Shaping a minibinder against pyridoxamine 5-phosphate oxidase

The surface that our binder covers on pyridoxamine 5-phosphate oxidase, from Actinomycetes, has two main parts. One is a set of strands carrying hydrophobic side chains bordered by charged ones, and the other is a loop with an arginine followed by several nonpolar residues. The binder is a 65-residue protein with three helices. All structures and binding outcomes here are predicted by a model, and none is measured in an assay.

Target sequence: MSTDDVAAILSLTDDECWEFLEGVRFGRLAVAPAGRIDLFPINLVARDGRIVFRTAEGTKLLSLTVDAAVAVEVDEVTGGQARSVVVHGTARALETSEEIEAAEALPLRPWIPTLKQIFVEVIPTELTGRAFALGPEPERW

Starting binder sequence: PSEERIQEVQQLYLEALKKAFKKDGKSDEEAEAAFEERKEELRELIKDDEHLANAFAEFFRWNIQ

This is the structural model for those sequences.
Amino acid sequence: MSTDDVAAILSLTDDECWEFLEGVRFGRLAVAPAGRIDLFPINLVARDGRIVFRTAEGTKLLSLTVDAAVAVEVDEVTGGQARSVVVHGTARALETSEEIEAAEALPLRPWIPTLKQIFVEVIPTELTGRAFALGPEPERW
Amino acid sequence: PSEERIQEVQQLYLEALKKAFKKDGKSDEEAEAAFEERKEELRELIKDDEHLANAFAEFFRWNIQ
């Protein structure tokens, strides 16, 4: 038996990616502070074609991230189906009163809740989404 | 991940909270309370996902230094 018998993996459209992202609150941030790639868990909100999260030491993180290049990955398993979206983009700190006030209304629940947190917006450059059924799968890696 | 690894990640979380709370002028007891509120949520997230456990560990280490 070979992996050719595994159920098809379907690509999501950009609209489907955003619909999925808007329904979740948790993901993983890929960053490269000082050149090593790290994955950080984040609580996030996706809306209006952007991803916003709040993080401790965010100014330091962004200052060390080359070209502000980041990726966000979200996945979810529900109802026998798995979906996964990766958003590549650039990160920026929210700076204006208007942006910060709007972000303060978001349901963000950071793991390290400190006074020095900043809001970070990911401006997407590429989305890749996948969906597949989670039937009995003997070997899938 | 192993139970040892899960406990290591939880310890890193506690240490990261203590470090951050101290910078805010908060007590170790307040950091311990925050840890207690979410330590089981953290365990449930990482118990079957070694990749995510490693991501949390690296994030917490970032916040300790």

At the start, the binder's first two helices meet the target loop from Arg109 to Leu115, while its third lies across the target's Phe26, Phe40 and Pro41. Each variant is made from, and compared with, the best design so far, which we call the reference. Mutations are always in the binder.

For the variant with Arg38 to Ser in helix 2 and Glu58 to Asp in helix 3, we'd expect weaker binding than the reference's. Arg38 hydrogen-bonds to the target backbone at Arg109 and Pro110; serine still bonds to Arg109 and touches Trp111, but loses Pro110. The shorter Asp58 gives up a salt bridge to the target's Arg36. Lost reach at either position could be responsible.

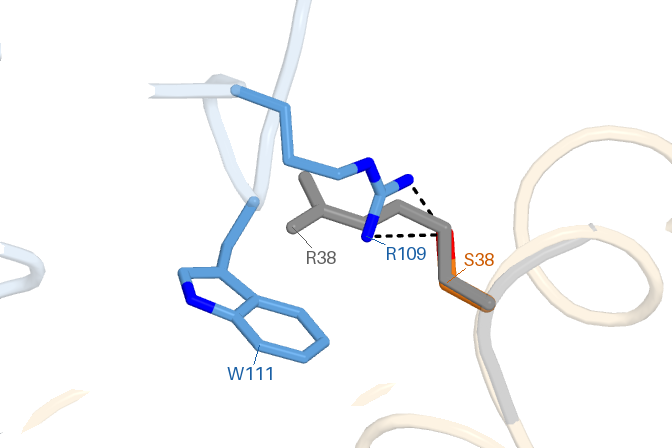
Arg38 to Ser beside target Arg109 and Trp111, with the old side chain gray, the new one orange and target residues blue. Only one of the repeated predictions is pictured each time, with dashes for its possible hydrogen bonds; the discussion ignores those that don't recur across predictions.

Incorporating Arg38 to Ile and, in helix 3, Phe56 to Val is predicted to reduce affinity. The model cannot place this binder reliably, so we reason from the old contacts. Isoleucine's side chain cannot donate hydrogen bonds, and valine probably fills less of the space against the target's Phe26, Pro41 and Trp111.

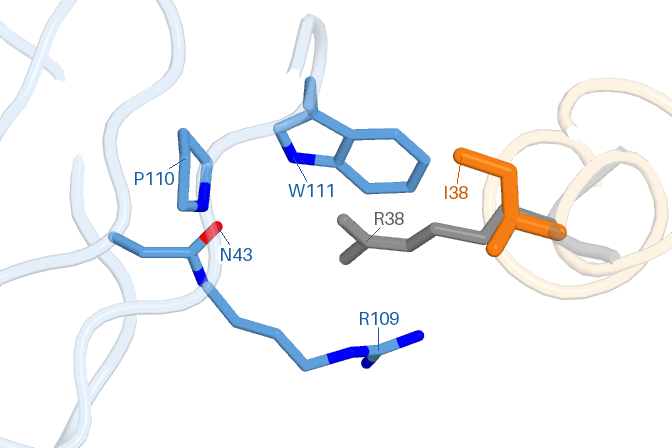
Arg38 to Ile, overlaid on the earlier pose, with target Arg109, Pro110 and Trp111.

The variant with Ala55 to Leu and Phe59 to Tyr, both in helix 3, is expected to keep about the reference's affinity. Position 55 trades the target's Leu39 for Phe26 and Arg28, and position 59 trades the target's Phe40 for Phe26 while keeping Pro41 and Ile112. This looks like an even exchange of packing, and the reference stays.

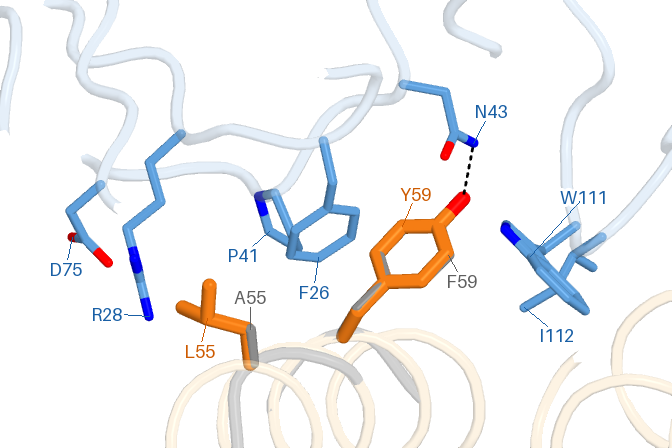
Phe59 to Tyr and Ala55 to Leu among target Phe26, Arg28, Pro41 and Ile112.

With Arg38 to Thr and Glu58 to Val, we'd expect far weaker binding. No dependable pose emerges. Threonine is probably too short to copy arginine's bonds to the target loop, and valine has no charge to pair with the target's Arg36.

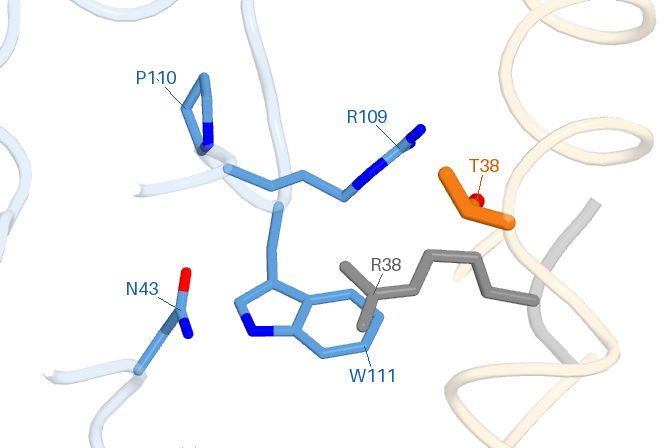
Arg38 to Thr near target Asn43, Arg109, Pro110 and Trp111.

Introducing Leu17 to Arg in helix 1 together with Arg38 to Leu sharply reduces predicted affinity. The new pose is uncertain, but the chemistry suggests a double mismatch: a charge arrives where leucine rests on the target's nonpolar Ile112, and a hydrocarbon replaces a hydrogen-bond donor.

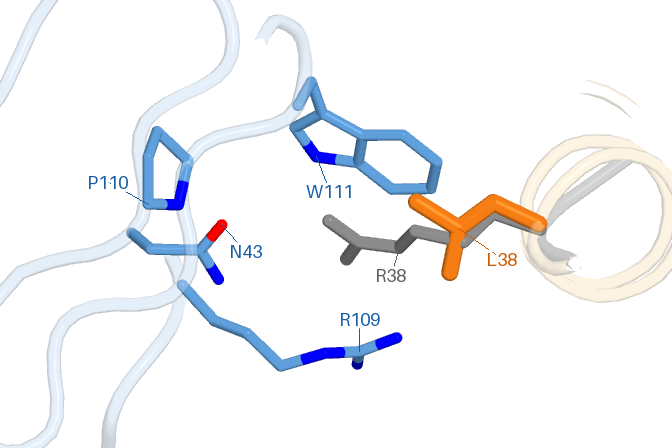
Arg38 to Leu, overlaid on the earlier pose, with target Arg109, Pro110 and Trp111.

The variant with Leu52 to Ala, in helix 3, and Phe59 to Tyr is predicted to hold roughly the same affinity. Alanine lets go of the target's Phe26, and Tyr59 retains only the target's Pro41. The contacts do not explain why this thinner packing is tolerated. Neither mutation is kept.

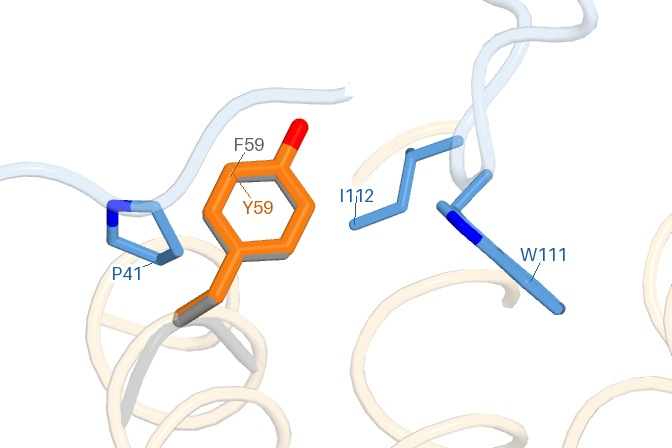
Phe59 to Tyr with target Pro41, Trp111 and Ile112.

For Arg38 to Gln with Trp62 to Tyr, late in helix 3, we'd expect weaker binding. Glutamine preserves the backbone bond to the target's Pro110 but not the one to Arg109. Trp62 spreads over the target's Pro33, Phe40, Lys60, Leu61 and Leu64, whereas tyrosine finds no lasting partner, and the binder's Phe59 slips off the target's Pro41. Either mutation could account for the decline.

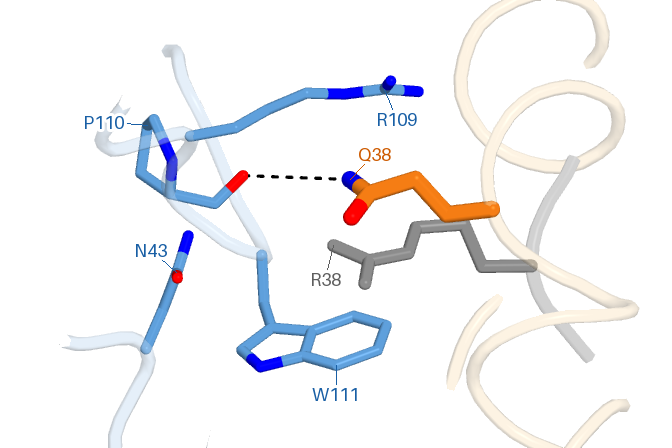
Arg38 to Gln near target Asn43, Arg109, Pro110 and Trp111.

Incorporating Tyr13 to His in helix 1 and Ala55 to Leu leaves predicted affinity essentially unaltered. Histidine, like tyrosine, lies against the target's Trp111 and bonds to its backbone, while Leu55 touches the target's Leu39 as alanine does. Both seem to do the old jobs, and the starting design remains the reference.

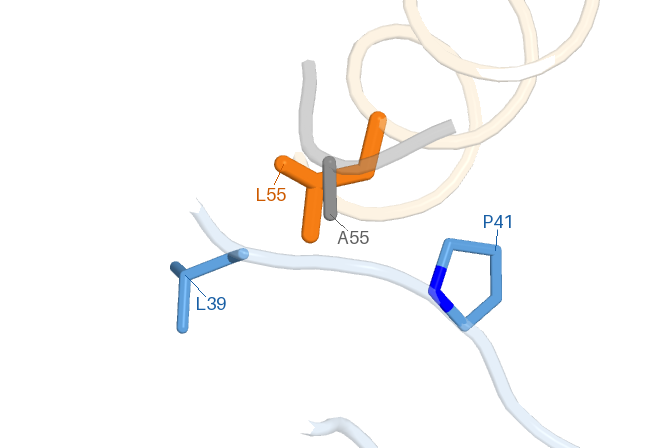
Ala55 to Leu beside target Leu39 and Pro41.

The variant with Glu41 to Tyr in helix 2 and Gln65 to Trp at the C-terminus is expected to lose affinity. Tyrosine cannot make glutamate's salt bridge to the target's Arg109, and tryptophan adds bulk where glutamine only grazes the target's Lys60. Without a trustworthy pose, these remain possible causes.

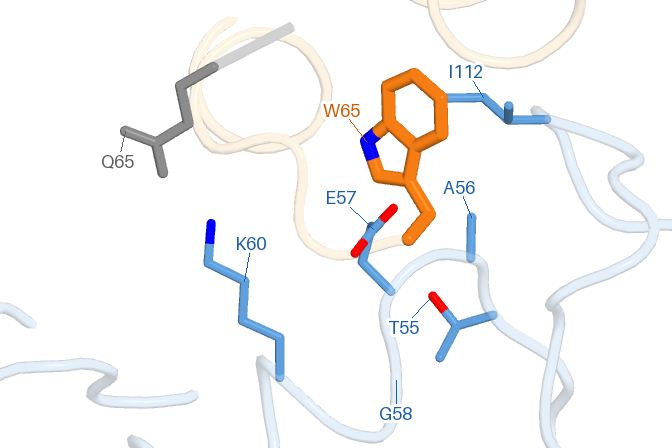
Gln65 to Trp, overlaid on the earlier pose, near target Glu57, Lys60 and Ile112.

For Arg38 to Trp with Phe59 to Arg, we'd expect binding to be much weaker. The model settles on no clear arrangement. Phe59 normally sits among the target's Phe40, Pro41 and Ile112, where burying a charge is likely costly, and tryptophan probably cannot reproduce the hydrogen bonds of Arg38.

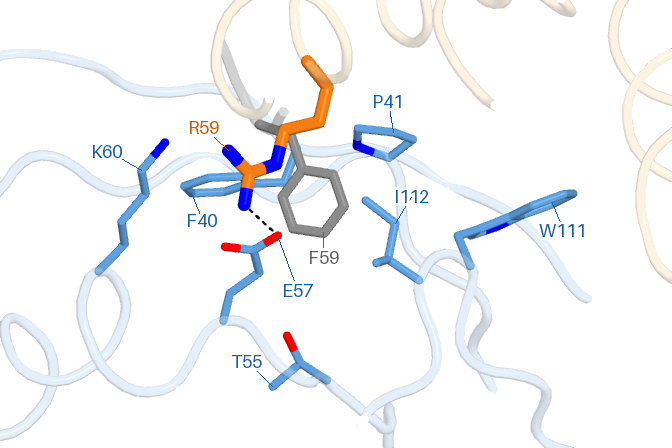
Phe59 to Arg among target Phe40, Pro41, Lys60 and Ile112.

Incorporating Tyr13 to Phe and Trp62 to Phe is predicted to boost affinity. Phe13 stays on the target's Trp111 without the hydroxyl's hydrogen bond, and Phe62 exchanges tryptophan's broad footprint for the target's Phe40 and Pro41. The binder shifts, so that its His51 bonds to the backbone of the target's Asp75 and touches Glu76, and its Phe59 reaches the target's Phe26. The smaller, less polar rings may let it seat better, though we cannot separate their effects. This variant becomes the reference.

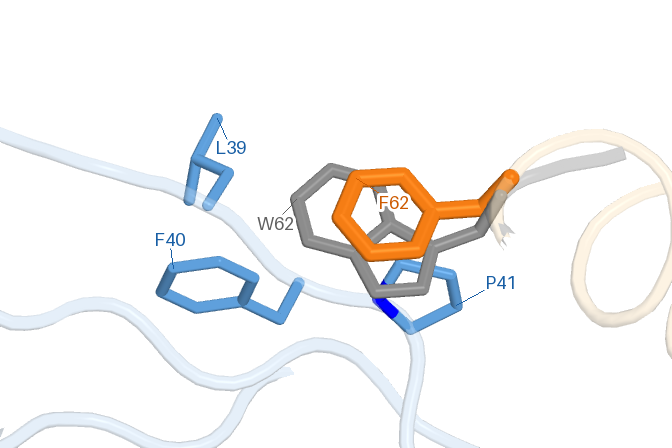
Trp62 to Phe with target Leu39, Phe40 and Pro41.

The variant with Phe13 to Ala and Asp24 to Leu, both in helix 1, is expected to lose a great deal of affinity. Alanine no longer reaches the target's Trp111. Leu24 touches the target's Thr114 but lacks aspartate's bond to the Leu115 backbone, and the binder's His51 loses its contacts too. Helix 1 appears to give up two holds on the loop at once.

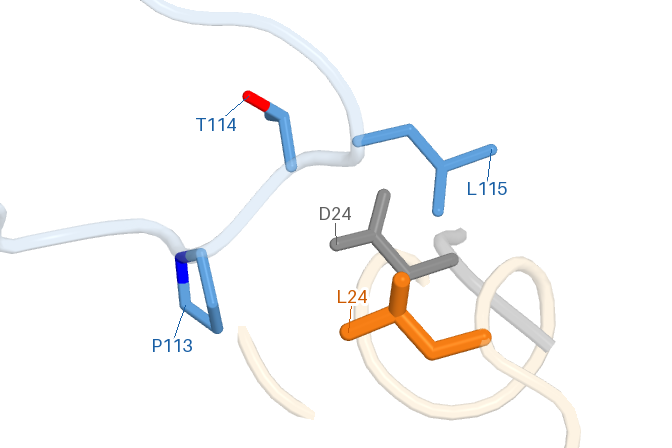
Asp24 to Leu beside target Pro113, Thr114 and Leu115.

With Phe13 to Leu and Ala20 to His, also in helix 1, we'd expect far weaker binding. Leucine still meets the target's Trp111. Where Ala20 only brushes the loop, histidine contacts the target's Ile112, Thr114 and Leu115. However, the binder moves, losing the hydrogen bonds from its Asp24 and His51. Added bulk at 20 or the missing ring at 13 may unseat it.

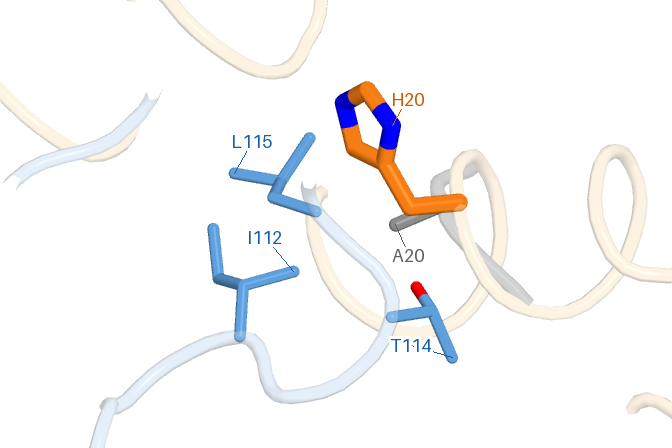
Ala20 to His with target Ile112, Thr114 and Leu115.

Introducing Leu17 to Tyr and Lys23 to Met along helix 1 reduces predicted affinity. Both old side chains make little or no contact in the reference. Tyrosine bonds to the backbone of the target's Trp111 and rests on Ile112 and Pro113, and methionine reaches the target's Lys116. Yet the pose changes: the binder's Phe21 leaves the target's Pro113, and the binder's His51 disengages. Those losses may outweigh the local gains.

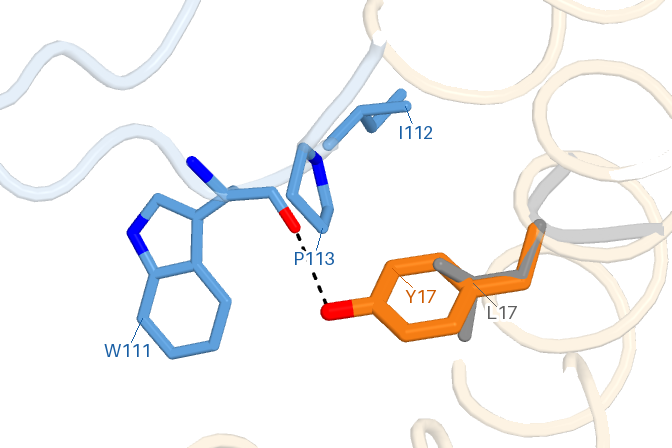
Leu17 to Tyr beside target Trp111, Ile112 and Pro113.

The variant with Leu45 to Asp, in helix 2, and Ala55 to Gln is predicted to gain affinity. Position 45 exchanges packing against the target's Trp111 for a salt bridge to the target's Arg25. Gln55 touches the target's Phe26 as alanine does, and the binder's Phe13 now also meets the target's Ile112. The new charge pair is a plausible cause, but neither mutation is tested alone. Both are carried into the new reference.

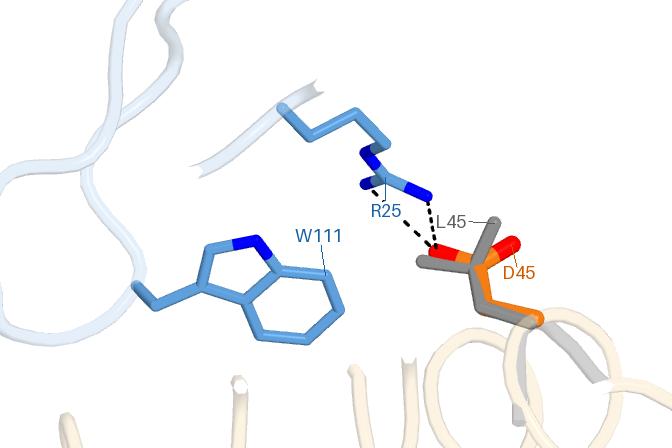
Leu45 to Asp with target Arg25 and Trp111.

For Phe21 to Met in helix 1 and His51 to Arg in helix 3, we'd expect much weaker binding. Methionine hardly reaches the target's Pro113, against which the ring lies. Arginine gains a salt bridge to the target's Glu76, but loses the backbone bond to Asp75 and approaches the positive Arg83. The binder's Asp24 also releases the target's Leu115. The new bridge apparently cannot repay these costs.

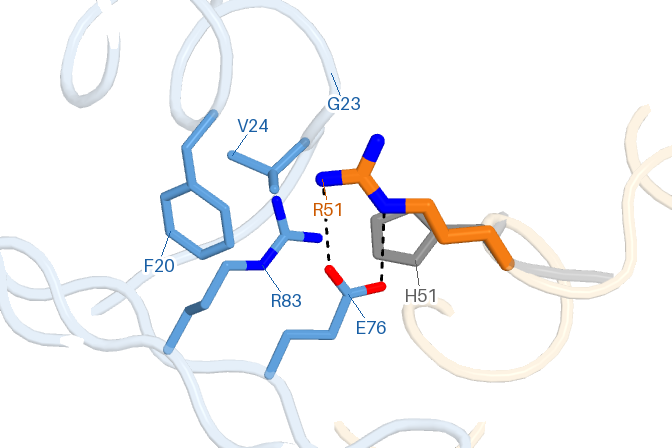
His51 to Arg near target Gly23, Glu76 and Arg83.

Incorporating Phe21 to Val and Arg38 to Trp is predicted to cut affinity severely. Valine loses the target's Pro113. Tryptophan lies along the target's Arg109, Pro110 and Trp111 without arginine's backbone hydrogen bond, and the salt bridge to Arg109 passes from the binder's Glu37 to its Glu41. Packing may be a poor substitute for that bond, although losing the ring at 21 could matter as much.

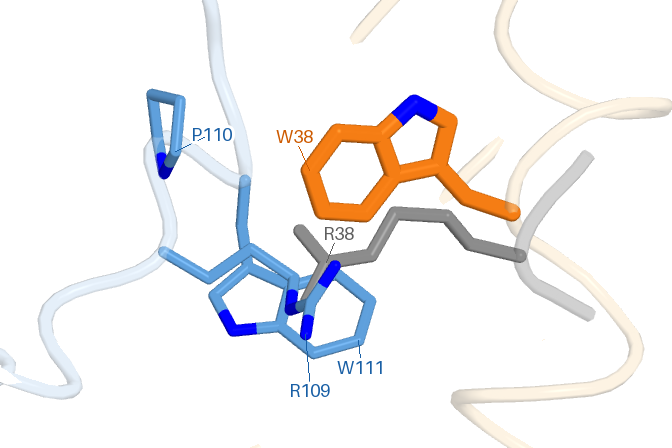
Arg38 to Trp beside target Arg109, Pro110 and Trp111.

The variant with Asp24 to Glu and Glu41 to Lys is expected to suffer a large loss of affinity. Glu24 keeps the charge but touches the target's Thr114 instead of bonding to the Leu115 backbone, suggesting that length matters. Lys41 still rests on the target's Trp111 but brings a positive charge near Arg109, which loses its bridge to the binder's Glu37. The reference is unchanged.

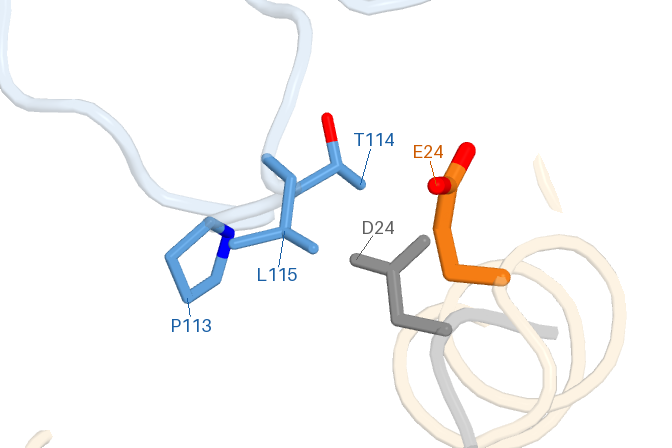
Asp24 to Glu beside target Pro113, Thr114 and Leu115.

The best design overall carries Tyr13 to Phe, Leu45 to Asp, Ala55 to Gln and Trp62 to Phe. It is predicted to bind far better than the start, and its interface is modelled with confidence.

Final binder sequence: PSEERIQEVQQLFLEALKKAFKKDGKSDEEAEAAFEERKEELREDIKDDEHLANQFAEFFRFNIQ

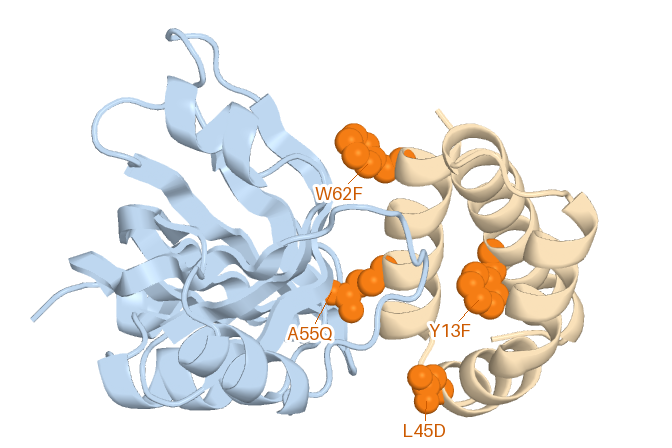
The whole final complex, with the target pale blue, the binder pale orange and side chains that differ from the start as orange spheres.

What does this target want from a binder? Since the mutations come in pairs, preferences at single positions are inferences. Along the target's Trp111, Ile112 and Pro113, the predictions favor hydrophobic, largely aromatic cover from the binder's Phe13, Leu17, Phe21, Leu42, Phe56 and Phe60. Over the strands they favor uncharged rings, the binder's Phe59 and Phe62, while binder positions 52 and 55 appear more tolerant.

Around this core, the predictions favor side chains that reach the target's backbone: the binder's Asp24 to Leu115, its Arg38 to Pro110 and its His51 to Asp75. Every variant that replaces one of these is predicted to bind worse. They also favor acids facing the target's arginines, with the binder's Glu37, Asp45 and Glu58 pairing with Arg109, Arg25 and Arg28, respectively. They argue against replacing the rings at binder positions 13, 21 and 56 with aliphatic side chains, against new positive charges at 17, 41, 51 and 59, and against bulk on helix 1 that gains local contacts at the expense of those backbone bonds.